Designing a minibinder against a DUF1569 domain-containing protein

This site on a DUF1569 domain-containing protein from Bacteroidota asks a binder to cover a cluster of aromatic and aliphatic side chains, spread over a loop and a helix, with lysines and a glutamine nearby. The candidate is a helical minibinder of 91 residues. All structures and binding effects described here are computed, not measured.

Target sequence: MKNNLATLLDQLENHIPYSESTNFLVSQSTVGWQIEHSLLTINGIITAIQNSNPKEYSWQFSFMKWIILATKKIPRGKAKAPKVVVPKEGITIADLEQHLTKARDAIKVLEFVSKNHFFKHPYFGNLKKKQTILFLEIHTQHHLKIIQDIVSNTN

Starting binder, the initial lead: MSRNMSDEEIERKLREVQRLLAEVERHEGNPDAIDEYLDAAAFLLAQLYVALVDSPERLREAARLLDRMDSMSPYEALQAMADFLSRKFRQ

Folding the sequences together gives this model.
Amino acid sequence: MKNNLATLLDQLENHIPYSESTNFLVSQSTVGWQIEHSLLTINGIITAIQNSNPKEYSWQFSFMKWIILATKKIPRGKAKAPKVVVPKEGITIADLEQHLTKARDAIKVLEFVSKNHFFKHPYFGNLKKKQTILFLEIHTQHHLKIIQDIVSNTN
Amino acid sequence: MSRNMSDEEIERKLREVQRLLAEVERHEGNPDAIDEYLDAAAFLLAQLYVALVDSPERLREAARLLDRMDSMSPYEALQAMADFLSRKFRQ
């Protein structure tokens, strides 16, 4: 599967020119909202995992986490986004480009984070580095598909 | 529902789950090793769950098990899920 984070960021970048596009049959949000939500998630989670203390990690069973990781799919419209990754109003193209650049830099820094650092997800519990990368890929692909559906269903 | 897992693959994954859970028990006192075995077992069990929990009745049974697992240790919870899925495979 050709969906590492760097490639997914390139695909998000290709859709920035369509940021004001809408299609209410697909989603109530704009393409720009979808891009920004994806970037907030990537940037926020990478910051959180960098700041984690591996000694505080505890293994927690989280059914939803393992199902998402195993199927590589997030159901549309069923999961509610945590408020910290909900885009603010008035996000401009310049904002999207700045946040995209930040995400590209963050991905590079993530390579140097040790495998035992973790992200504490409010719904899925603790994700170690490998699980976090996989989640970010699944999450970004999910929103990229929504973006593509908005753009392709303009008739 | 598409079941893309053969009976032979299901059997292999169920055996691998039991091997991994045996490693958890054997490596008590080494938390890094235990976490990796728990992760691997949980991932396999999630794949098996999708393949085997394929009816409304099985979904209801699984929901009741998941509620009980909140009060179990990680080892006990994964073993209980493995036992449940093994029984559904044989039915």

The first round makes the mutation L78→K in the binder's fourth helix, where leucine rests against target W59 and F61. In this variant, the predicted hold on the target is far weaker than the current lead's. No reliable bound arrangement emerges, probably because a charge is costly to bury against these rings.

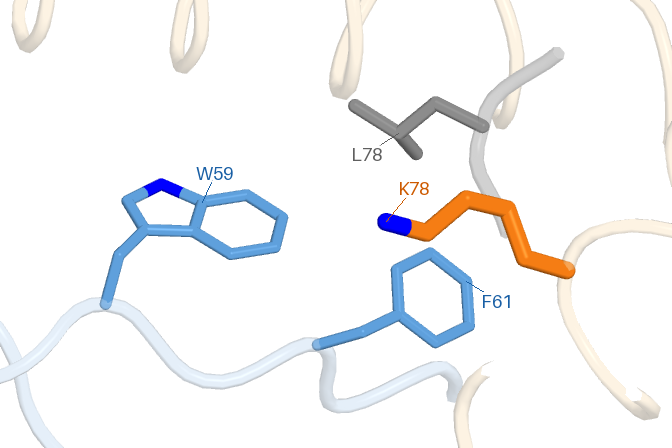
L78→K near target W59 and F61, with the variant laid onto the earlier design's pose; in close-ups the old side chain is gray, the new one orange and target residues blue. Throughout, dashed lines are the polar contacts of just the one model drawn; only those that persist from model to model count as bonds in the text.

A46→N replaces a second-helix alanine that sits against target W66 and I67. Under this mutation, modelled binding is far worse. The binder's placement becomes uncertain, suggesting that a larger, polar group fits poorly on this nonpolar surface.

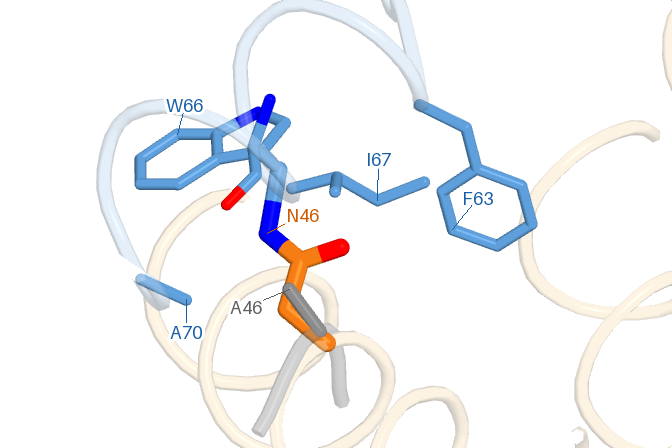
A46→N with target F63, W66, I67 and A70.

One turn earlier, F43→L changes a ring that contacts target W66 and A70. Incorporating it is expected to boost affinity, and the variant becomes the current lead. Leucine keeps both partners. The contacts do not explain the gain, though a smaller hydrophobe may settle more easily here.

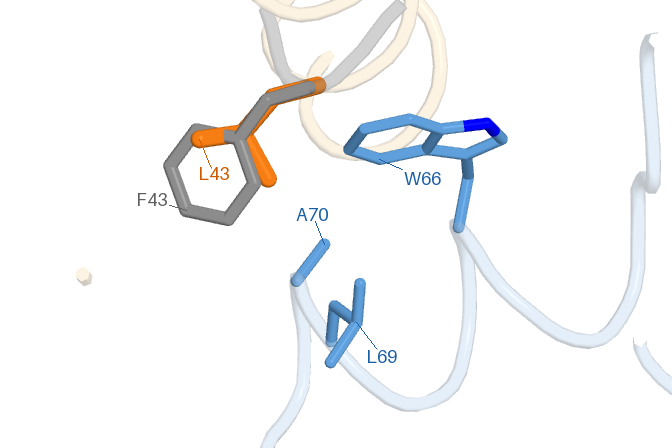
F43→L with target W66, L69 and A70.

The binder is next changed by S2→L, in an N-terminal loop where serine makes no lasting target contact. What follows for predicted binding is enhancement, so this mutation is also carried forward. Leucine reaches target A70 and T71, plausibly extending the buried surface along the target helix.

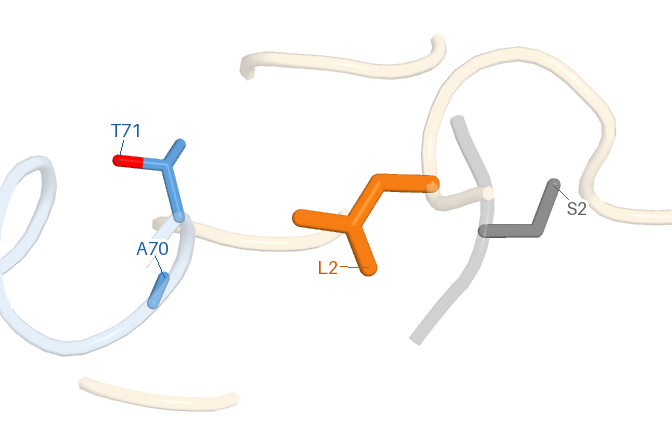
S2→L with target A70 and T71.

Y49→A removes a second-helix ring that lies against target F63 and I67. There is reason to expect weaker binding, and the current lead stays. Alanine retains F63 but loses I67, while binder L2 loses target T71. A methyl group probably covers too little of this patch.

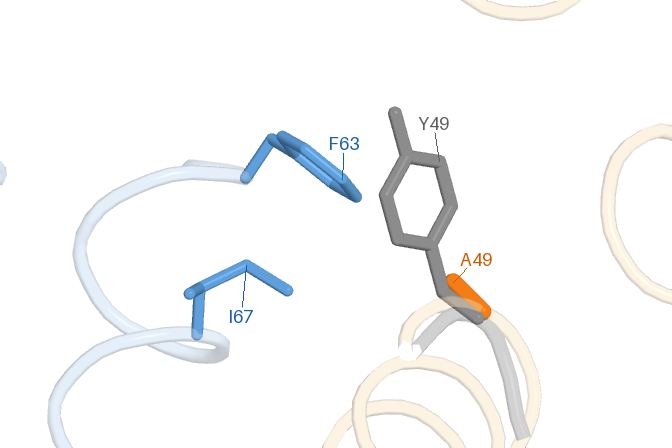
Y49→A with target F63 and I67.

P74→D replaces a fourth-helix proline touching target W59. The variant's computed hold is essentially unchanged, and it is not adopted. Aspartate keeps W59, adds target Q60 and hydrogen-bonds to the backbone of target F61, but binder L66 loses the contact it has with F61 in the current lead. Gains and losses may cancel.

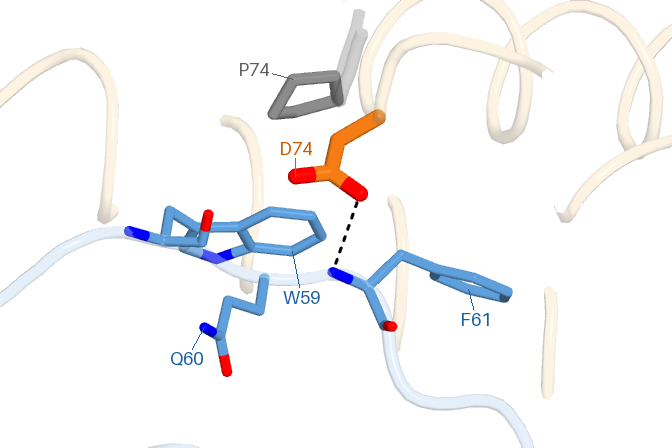
P74→D with target W59, Q60 and F61.

L78→W returns to the leucine against target W59 and F61. Under this mutation, predicted binding is far worse. Tryptophan keeps both and adds target F63 and W66, and binder M81 now meets F63, but binder A42 loses W59. Despite the extra contacts, the bulky ring may be prying the surfaces out of their close fit.

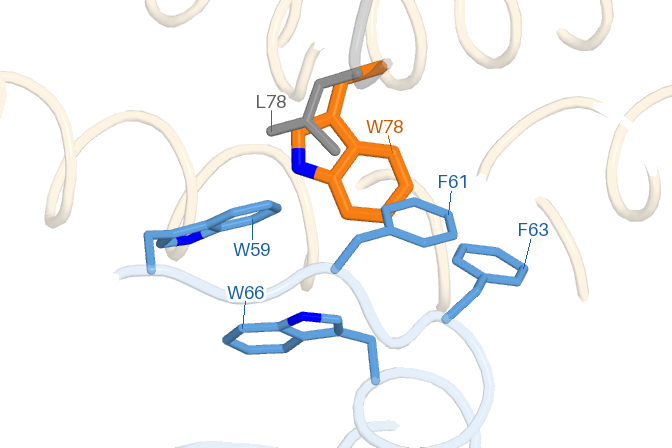
L78→W with target W59, F61, F63 and W66.

Q47→T alters a second-helix residue that only grazes target A70. Incorporating it is expected to reduce affinity, so it is dropped. Threonine grazes A70 too, while binder L66 loses target F61. The cause may be indirect, since β-branched residues tend to suit helices poorly.

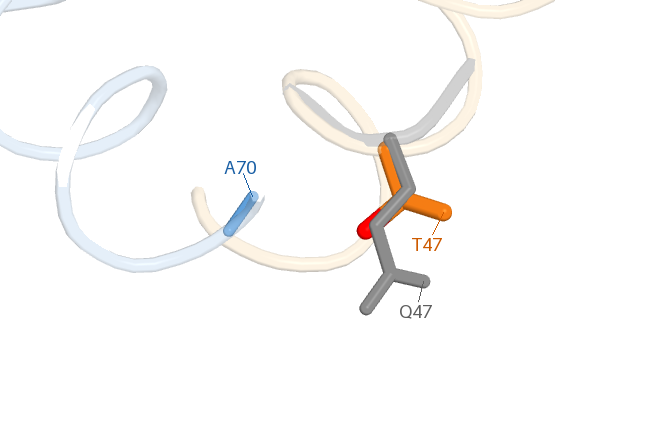
Q47→T with target A70.

The next round changes the binder by L38→Y + A46→K, at a second-helix leucine touching target W59 and the alanine against target W66 and I67. The modelled consequence for binding is severe impairment, with no dependable docking. Lysine would fit the earlier hint that position 46 resists large polar groups, but the two mutations cannot be separated.

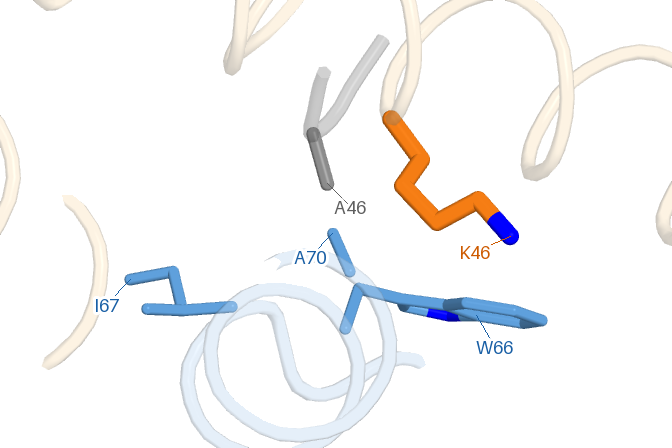
A46→K with target W66, I67 and A70.

L43→V + L78→Y replaces two leucines, the first contacting target W66 and A70, the second target W59 and F61. There is reason to expect far weaker binding. No trustworthy complex is obtained. Tyrosine may crowd position 78, as tryptophan seems to, but the shorter, branched valine could also contribute.

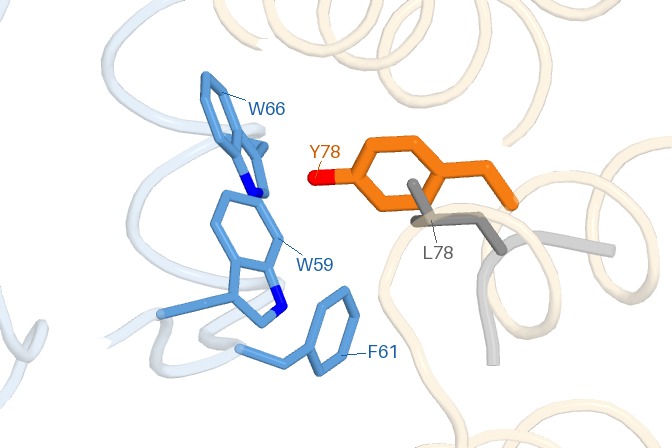
L78→Y with target W59, F61 and W66.

D35→N neutralizes a second-helix aspartate that lies against target Y57 and W59 and forms a salt bridge with target K128. The variant's predicted hold is about the same, and the current lead remains. Asparagine loses the salt bridge but keeps both rings, suggesting that shape matters more than charge here.

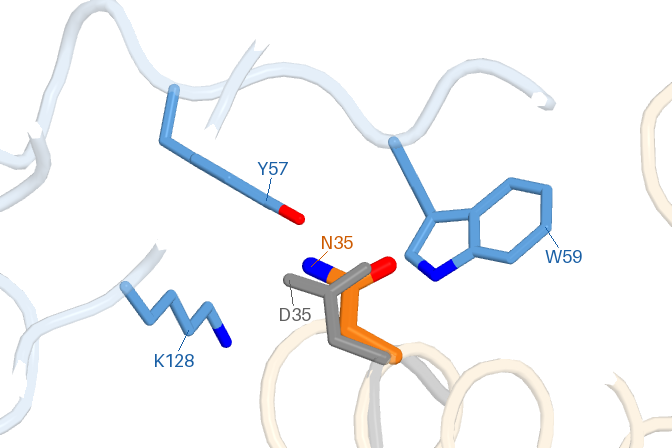
D35→N with target Y57, W59 and K128.

D35→E lengthens that same aspartate, with its two ring contacts and salt bridge, by one methylene. Under this mutation, computed binding is far worse. Glutamate keeps only target W59. Binder D39 loses its hydrogen bond to target Q131, and binder L2 and A42 lose target T71 and W59 respectively, although binder M81 gains target F63. The added length apparently shifts the whole interface.

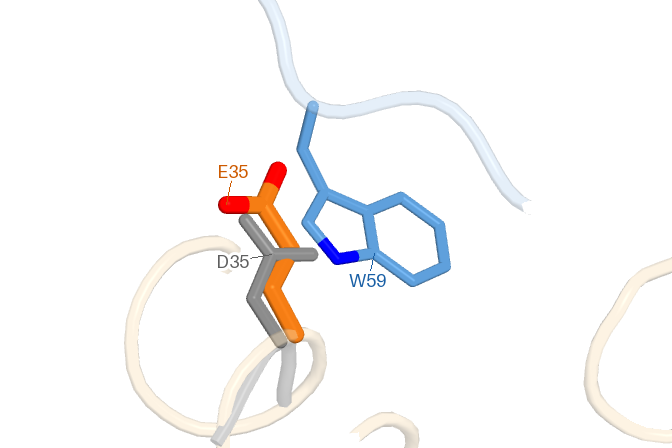
D35→E with target W59, the old binder laid onto the new pose.

D32→N changes a second-helix aspartate that just brushes target N116 and K128. It is predicted to leave affinity about where it was, and is not kept. Asparagine has no persistent target contact, so this peripheral charge probably contributes little.

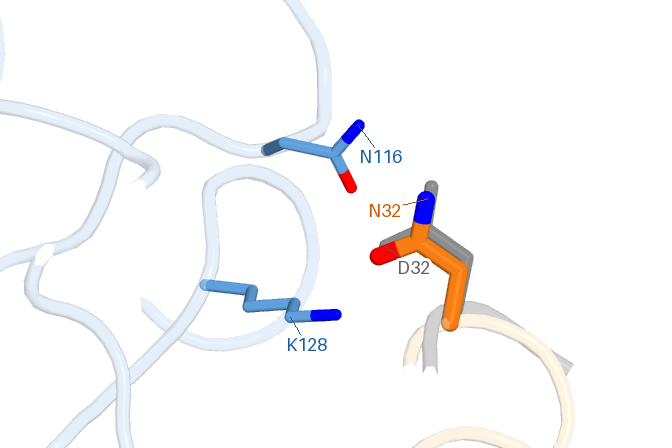
D32→N with target N116 and K128.

The binder is then changed by A42→W + Y49→W, where the second-helix alanine touches target W59 and W66 and the tyrosine touches target F63 and I67. The expected result is impaired binding, and the pair is set aside. W49 keeps the same partners, while W42 adds target F61 and F63. However, the binder's D35 loses its salt bridge, its L66 loses target F61 and its P74 loses target W59. Added bulk may displace neighbours, though neither mutation is tested alone.

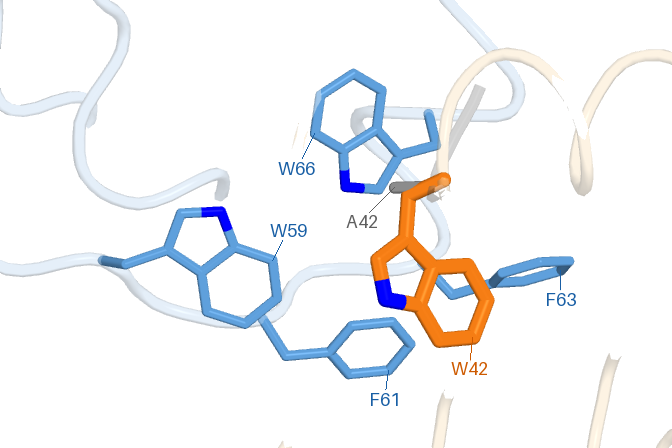
A42→W with target W59, F61, F63 and W66.

L2→F + M81→Y changes the loop leucine on target A70 and T71, and a fourth-helix methionine without a stable target contact. There is reason to expect stronger binding, and this variant becomes the current lead. F2 keeps only A70, while Y81 gains target F61. Extra aromatic coverage at the margins may help, but the credit belongs to the pair.

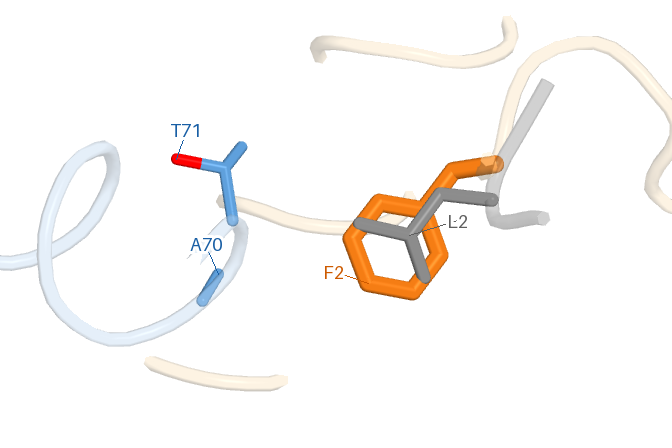
L2→F with target A70 and T71.

The best design overall carries S2→F + F43→L + M81→Y. Its interface is modelled with confidence, and its predicted binding is far better than the starting binder's.

Final sequence: MFRNMSDEEIERKLREVQRLLAEVERHEGNPDAIDEYLDAAALLLAQLYVALVDSPERLREAARLLDRMDSMSPYEALQAYADFLSRKFRQ

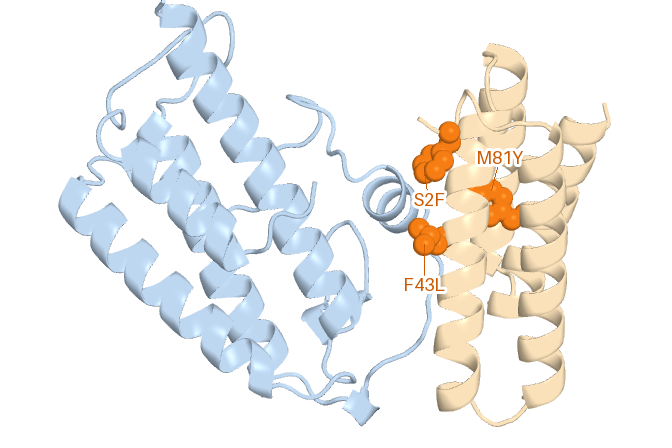
The whole final complex, with the target pale blue, the binder pale orange and side chains that differ from the start as orange spheres.

The predictions favor a snug nonpolar face over target W59, F61, F63, W66, I67 and A70. On the binder, that means small alanines at 42 and 46, leucine at 43 and 78, and tyrosine rather than alanine at 49, supported by L38, L66 and M69. Added hydrophobic surface is favored at the margins, with leucine at 2, or phenylalanine there together with tyrosine at 81.

Among polar positions, the models favor a short aspartate or asparagine at binder 35 and glutamine over threonine at 47. Binder D39 hydrogen-bonds to target W59 and Q131, though it is never varied. Neutralizing 32 or 35, or placing aspartate at 74, makes little predicted difference. The changes to avoid are larger polar residues at 46, charge or large rings at 78, glutamate at 35 and paired tryptophans at 42 and 49. Here, touching more target residues does not by itself improve predicted binding.